# A nanobody interface on DNA polymerase III subunit epsilon

One leucine stands out in this largely helical site on bacterial DNA polymerase III subunit epsilon: the starting nanobody's CDR1, CDR3 and framework all converge on it. Every structure and binding outcome described here comes from computation rather than experiment.

Target sequence: MNSEILKEIITTPMPYGKYKGTMIADLPSYYLEWFSTQGFPKGKLGMLLATTFEIKTNGLQEIIDKLKEYVSQES

Starting nanobody: QVQLVESGGGPVEAGGSLRLSCAASGRTDGIQFMAWFRQAPGKEREFLSVLIYGRGFTSIADSVKGRFTMSRDPAKITVYLQMNGLKPEDTAVYYCAAFVFFERSDEEFLVPSIDWGQGTQVTVSS

The predicted pose of the binder on its target:
Amino acid sequence: MNSEILKEIITTPMPYGKYKGTMIADLPSYYLEWFSTQGFPKGKLGMLLATTFEIKTNGLQEIIDKLKEYVSQES
Amino acid sequence: QVQLVESGGGPVEAGGSLRLSCAASGRTDGIQFMAWFRQAPGKEREFLSVLIYGRGFTSIADSVKGRFTMSRDPAKITVYLQMNGLKPEDTAVYYCAAFVFFERSDEEFLVPSIDWGQGTQVTVSS
């Protein structure tokens, strides 16, 4: 099991595009949907985007909020 | 693919307690977190709790904090929801969910997926 990806969506900024600098977990759903229709990037960035998209499209935003609390407690 | 089986629901009197179980089977090594939700008739599905595997972190929704607690079995991929002080408004179908990464042999990256159990009915009589 690998919980580091869940922490990484909260701590990794988008490296390019309209939302450059915004943490991936904070990207709006319509922007993530755009990636889902075009294909997520290969590699780590694509996994972070797809993870965030899957969480948000299943109505699990409160889990992202709880993960943010968890990450802040570890720092 | 992860199969989730909830159990422990049923009728209970107001003020009583129930312990729900969710047993995970199949490709469980990719599970990142497991969560409990409920859905009452005519209402939207409500988040109750989450447990993040590997870190032991748990969190409970404010609406049930103090009455519900989430825990895991130390030996197997099973999570529990202990529900105390039950009220008629707790009547709902309770669902377990697992967030899972799995590897596709020919794609070399992790695929995120949410798997849901079938639900277990909790009915709290006044």

Numbering is sequential along each chain and follows no antibody scheme. Each candidate mutates the current lead, the best nanobody so far, and replaces it only if predicted to bind better.

## CDR3 and CDR1 at the rim

The first candidate, S113T, alters a CDR3 serine that grazes target Glu54. Benchmarked against the starting design, it ranks about equally for predicted binding. Threonine stays just as peripheral, so its extra methyl probably finds little to cover.

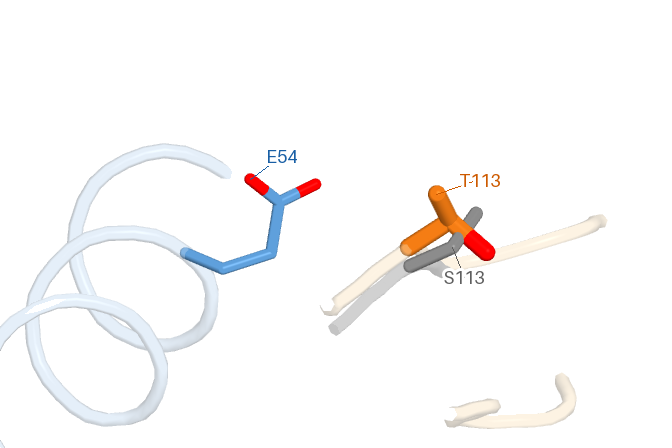
S113T beside target Glu54, with the old side chain gray, the new one orange and the target blue. These views use one predicted model apiece and draw its polar contacts as dashes; a bond that most other predictions lack is treated as absent in the text.

I31F replaces a CDR1 isoleucine in faint contact with target Met1. After this mutation, predicted affinity is essentially the same. The phenylalanine finds no lasting partner, and the packing gained and lost elsewhere may balance out.

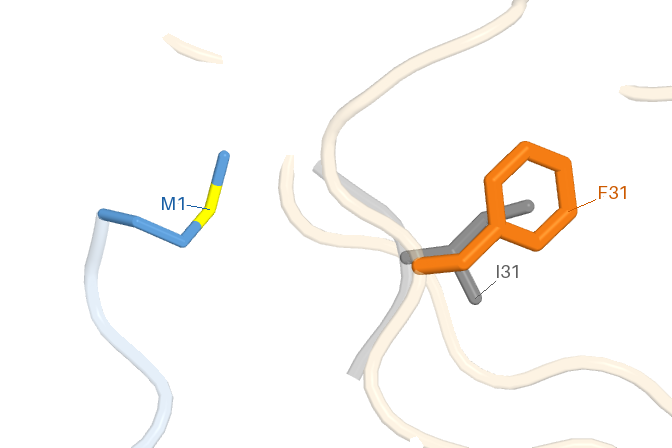
I31F with target Met1.

Q32W enlarges a glutamine that skims target Met1, Asn2, Ser3 and Leu6. Put simply, the nanobody is expected to stick less tightly. Tryptophan lies against target Asn2, Ser3, Ile5, Leu6 and Thr51 and hydrogen-bonds to the Ser3 backbone. These added contacts do not explain the decline, although crowding is possible.

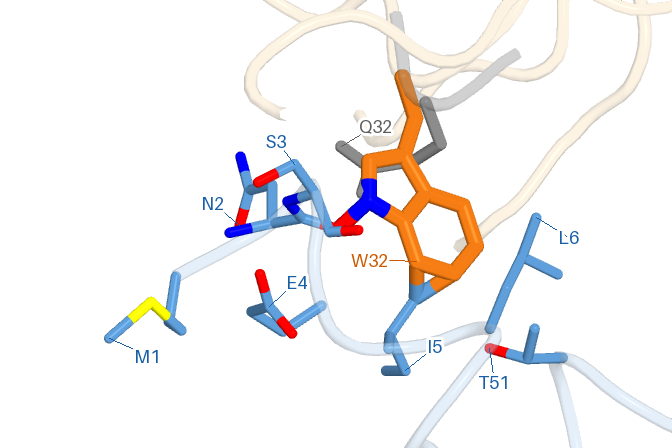
Q32W with target Met1 through Leu6 and Thr51.

## The central face and its borders

I52W+F101Y changes a CDR2 isoleucine resting on target Leu67 and a CDR3 phenylalanine resting on target Ile5. The modeled complex suggests tighter binding, and this candidate becomes the current lead. Binder Trp52 spans target Leu6, Ile63, Lys66 and Leu67, while binder Tyr101 keeps Ile5 and adds packing and a hydrogen bond with target Thr51. Broader nonpolar coverage and a partnered hydroxyl could both contribute, but their shares are not separated.

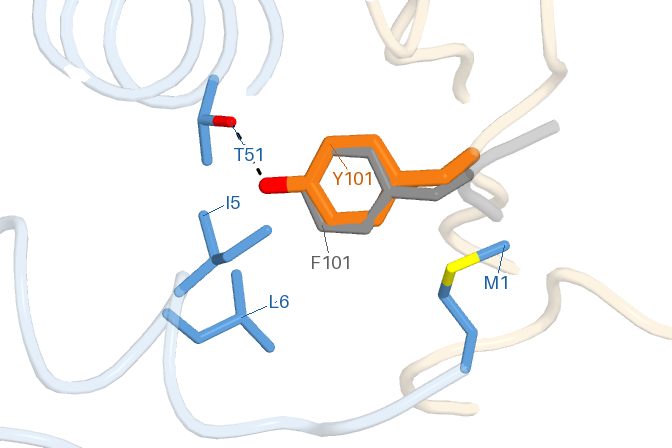
F101Y with target Met1, Ile5, Leu6 and Thr51.

In A35I+P112G, the original alanine scarcely reaches target Ile63, whereas the proline sits against target Ala50, Thr51 and Glu54. The variant ranks far below the current lead for computed binding. Isoleucine now meets Ile63, but glycine keeps only a glancing contact with Glu54. Losing proline's surface and rigidity is a plausible cause, though A35I may share responsibility.

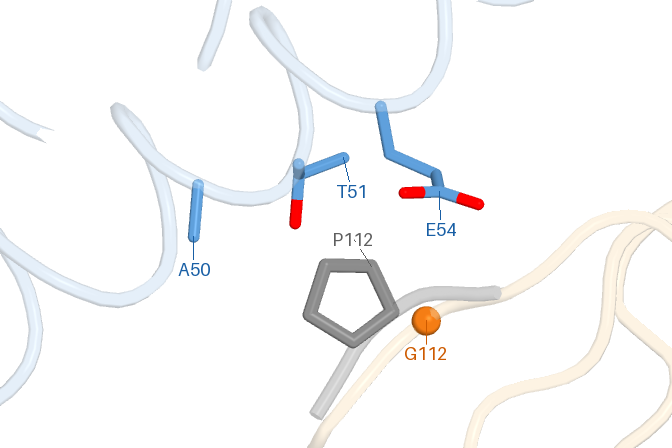
P112G with target Ala50, Thr51 and Glu54.

S113N returns to the serine at the edge of target Glu54. Modeled affinity afterward is about the same. Asparagine remains marginal, and a new hydrogen bond from binder Trp116 to target Asn58 brings no evident benefit.

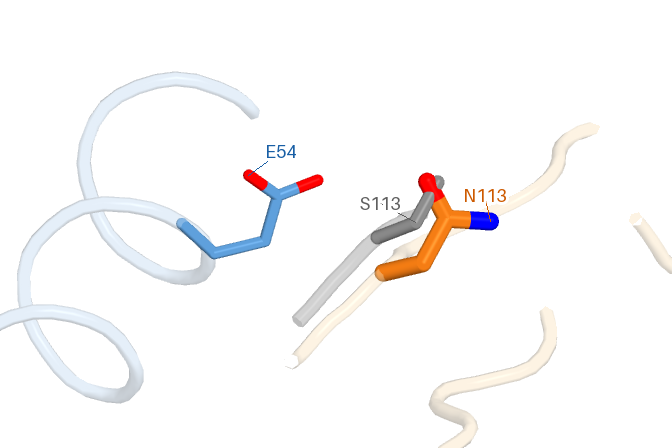
S113N with target Glu54.

Y101T+F109I removes the tyrosine contacting target Ile5 and Thr51 and the phenylalanine lying on target Met47. In short, this binder is predicted to hold less tightly. Threonine has no stable contact, and isoleucine only brushes Met47, suggesting that the smaller side chains lack reach.

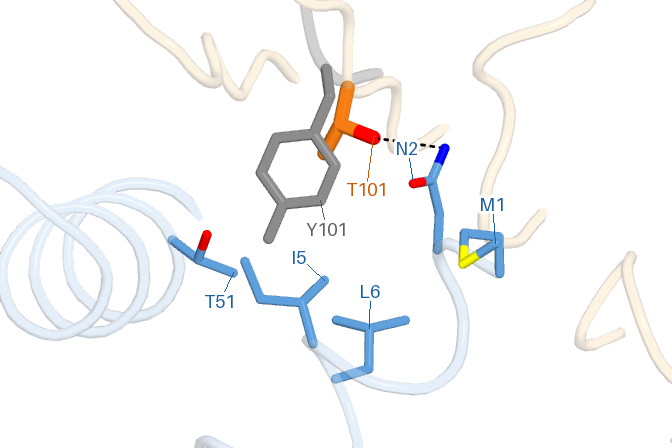
Y101T with target Met1, Asn2, Ile5, Leu6 and Thr51.

Q32W+S113Y replaces two lightly engaged residues, the glutamine near target Asn2, Ser3 and Leu6 and the serine near target Glu54. The model points to much looser binding. Tryptophan again spreads over the target's N-terminus, while tyrosine hardly engages Glu54. The earlier Q32W result implicates the tryptophan, but the contacts leave the larger drop unexplained.

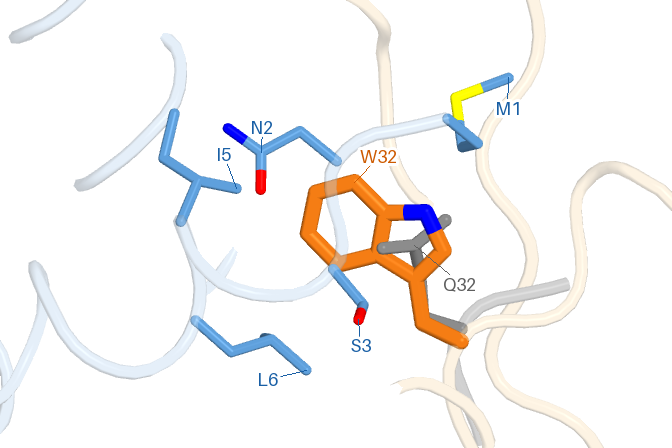
Q32W with target Met1, Asn2, Ser3, Ile5 and Leu6.

G30L+W52V changes a glycine just touching target Met1 and the tryptophan covering target Leu6, Ile63, Lys66 and Leu67. Against the current lead, it ranks lower for predicted binding. Leucine remains as peripheral as glycine, and valine leaves the tryptophan's patch, merely grazing target Ser3. Binder Phe47 also loses target Ile63 and Lys66, so reduced packing is the likely cost.

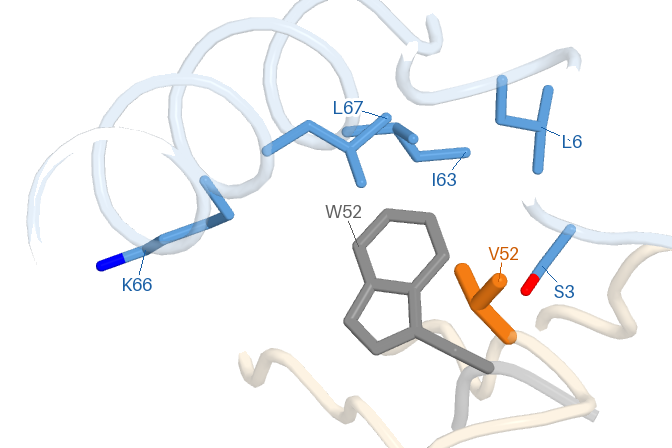
W52V with target Ser3, Leu6, Ile63, Lys66 and Leu67.

## Around target Leu60 and Glu74

I114V shortens a CDR3 isoleucine seated against target Glu54, Asn58 and Leu60. After I114V, computed affinity is higher, and the mutation joins the current lead. Valine retains Asn58 and Leu60 and makes a backbone hydrogen bond with Glu54. Binder Phe33 gains contact with target Leu60, and binder Trp116 hydrogen-bonds to target Asn58, perhaps because the surfaces settle together more easily.

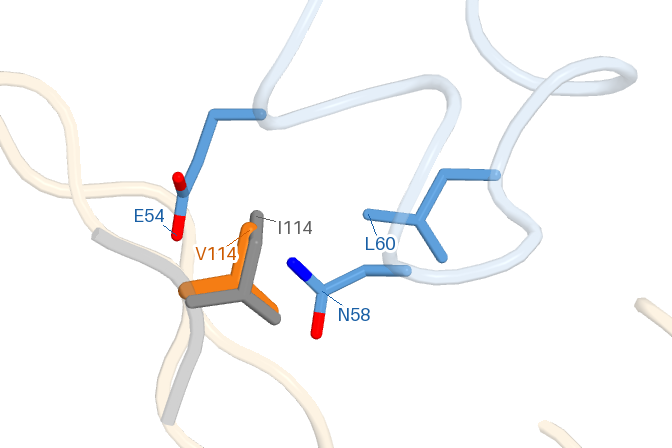
I114V with target Glu54, Asn58 and Leu60.

R55K exchanges a CDR2 arginine that forms a salt bridge with target Glu74 but lies near the like charge of target Lys7. The binder is expected to stick much as before. Lysine makes no persistent contact, so losing an attraction may be offset by losing a repulsion.

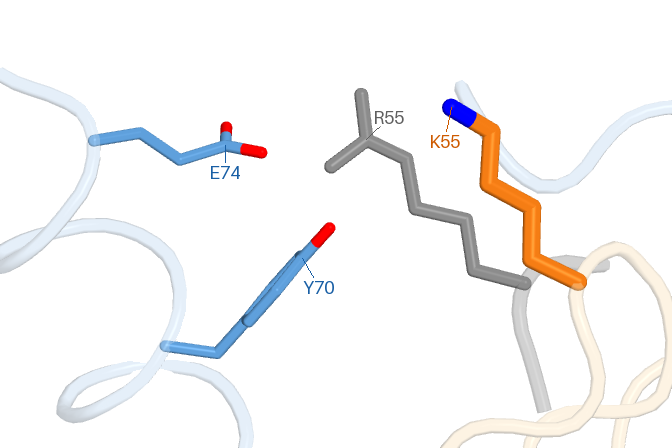
R55K with target Tyr70 and Glu74.

V114L replaces the valine that contacts target Asn58 and Leu60 and hydrogen-bonds with target Glu54. The modeled complex suggests little change in binding. Leucine keeps the packing without the backbone bond, while binder CDR1 gains hydrogen bonds to the target's N-terminus. Either these compensate, or valine's advantage over isoleucine reflects shape more than that bond.

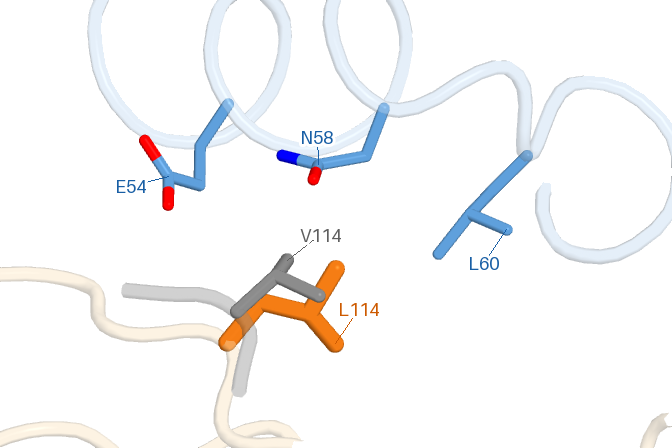
V114L with target Glu54, Asn58 and Leu60.

## The target surfaces around Thr51 and Tyr70

D29F+P112Y substitutes an aspartate on the fringe of target Met1 and the proline against target Ala50, Thr51 and Glu54. It ranks far lower than the current lead for predicted binding. Phenylalanine finds no regular partner, and the new tyrosine contacts target Ile5 and Thr51. Binder Tyr101 loses its hydrogen bond to Thr51, suggesting that the added bulk disturbs CDR3.

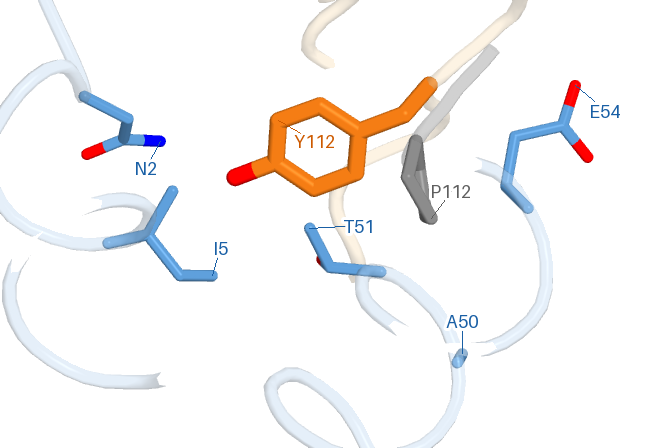
P112Y with target Asn2, Ile5, Ala50, Thr51 and Glu54.

V50L+R55F alters the valine on target Ile63 and the arginine near target Lys7 and Glu74. With both mutations, predicted affinity is lower. Leucine adds target Lys66, and phenylalanine trades the salt bridge for packing against target Ser3, Lys7, Leu67 and Tyr70. Binder Trp52 and Ile60 both lose their hold on Lys66, so the new contacts may displace more useful ones.

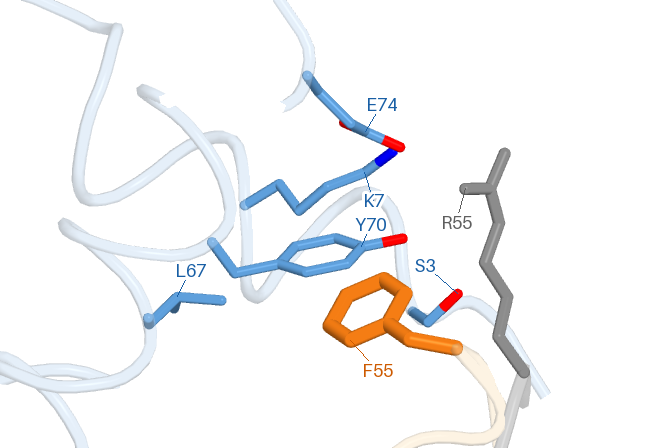
R55F with target Ser3, Lys7, Leu67, Tyr70 and Glu74.

Y101F+E108I changes the tyrosine touching target Met1, Ile5 and Thr51 and a glutamate that skirts target Met47. Put simply, the predicted grip weakens. Phenylalanine keeps Met1 and Ile5 but loses both packing and hydrogen bonding with Thr51, while isoleucine has no settled contact. The hydroxyl probably matters, although E108I confounds the comparison.

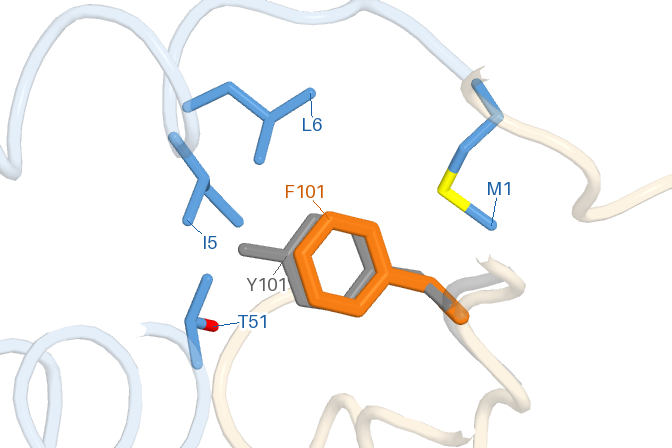
Y101F with target Met1, Ile5, Leu6 and Thr51.

Y101I replaces that same tyrosine, with its hydrogen bond to target Thr51, on its own. The model indicates a large loosening of binding. Isoleucine retains only target Ile5, consistent with a need for both ring and hydroxyl to bridge the target's N-terminus and Thr51.

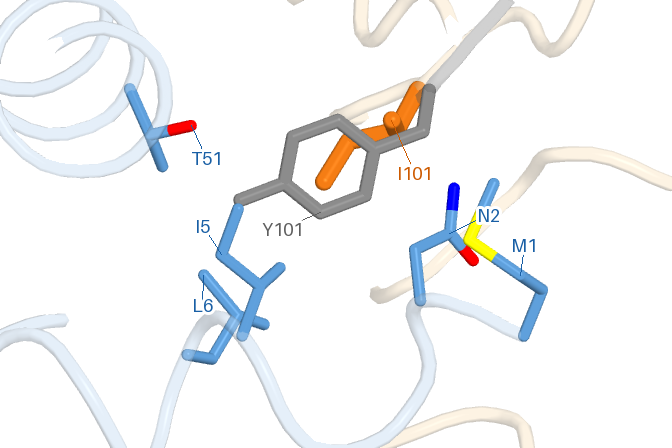
Y101I with target Met1, Asn2, Ile5, Leu6 and Thr51.

R55D+F109T reverses the charge near target Lys7 and Glu74 and shrinks the residue on target Met47. This variant ranks higher for computed binding and becomes the current lead. Aspartate packs against and hydrogen-bonds to target Tyr70, and threonine keeps Met47. Binder Trp52 also reaches Tyr70, and binder Val50 gains target Lys66. These gains and relief of the Lys7 repulsion may outweigh the like charge now near Glu74, though neither mutation is tested alone.

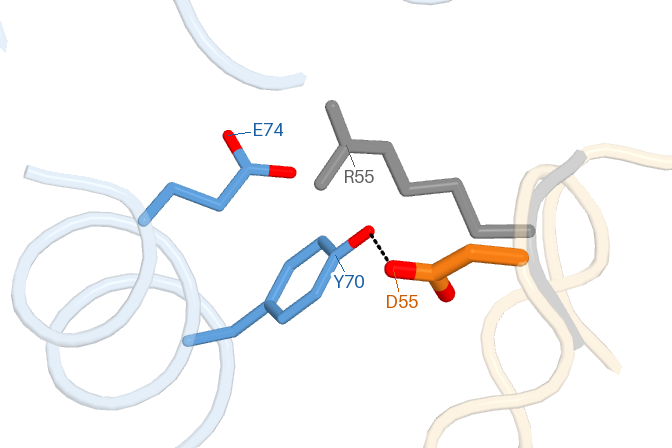
R55D with target Tyr70 and Glu74.

P112F alone replaces the proline lying on target Ala50, Thr51 and Glu54. Afterward, expected affinity is far lower. Phenylalanine keeps Thr51 and Glu54 but loses Ala50, and the contacts just gained by binder Val50 and Trp52 disappear. Proline's compact, constrained ring probably helps seat the wider interface.

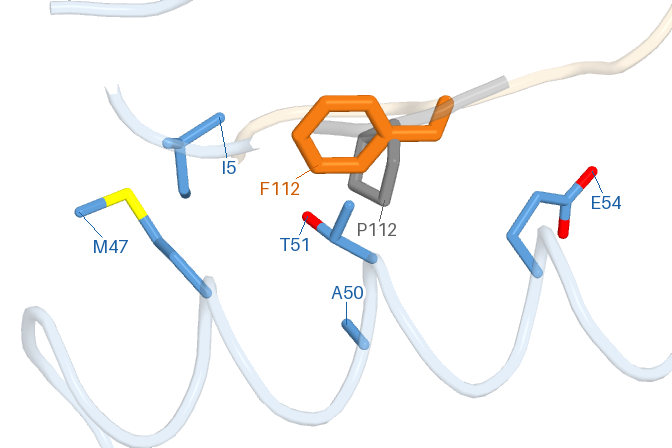
P112F with target Ile5, Met47, Ala50, Thr51 and Glu54.

## The interface as a whole

The best design carries I52W+R55D+F101Y+F109T+I114V. It is predicted to bind far better than the starting nanobody, with a confidently modeled interface.

Final sequence: QVQLVESGGGPVEAGGSLRLSCAASGRTDGIQFMAWFRQAPGKEREFLSVLWYGDGFTSIADSVKGRFTMSRDPAKITVYLQMNGLKPEDTAVYYCAAFVYFERSDEETLVPSVDWGQGTQVTVSS

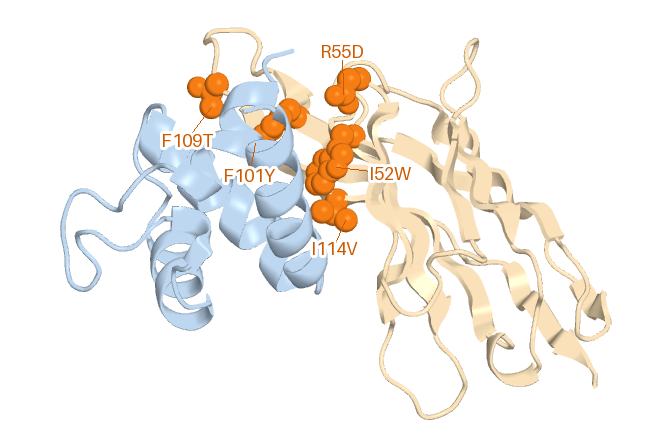
The final complex, with the target pale blue, the binder pale orange and side chains that differ from the start as orange spheres.

The predictions favor a nonpolar core in which binder Phe33, Phe37, Phe47, Val50 and Trp116 cover the patch around target Leu60 and Ile63, with a broad aromatic at binder position 52 extending toward target Leu67 and Tyr70. In CDR3, alongside the unchanged Phe99, they favor tyrosine at 101 to link target Ile5 and Thr51, proline at 112 against target Ala50, Thr51 and Glu54, and valine or leucine over isoleucine at 114. Binder Asp55, bonded to target Tyr70, and Thr109, on target Met47, are supported only as a pair.

The single substitutions at binder positions 31 and 113 make little predicted difference. The models disfavor tryptophan at 32, every tested replacement of binder Tyr101 or Pro112 and, on paired evidence, valine at 52 and V50L+R55F. Extra bulk appears worthwhile only where it preserves the useful contacts around it.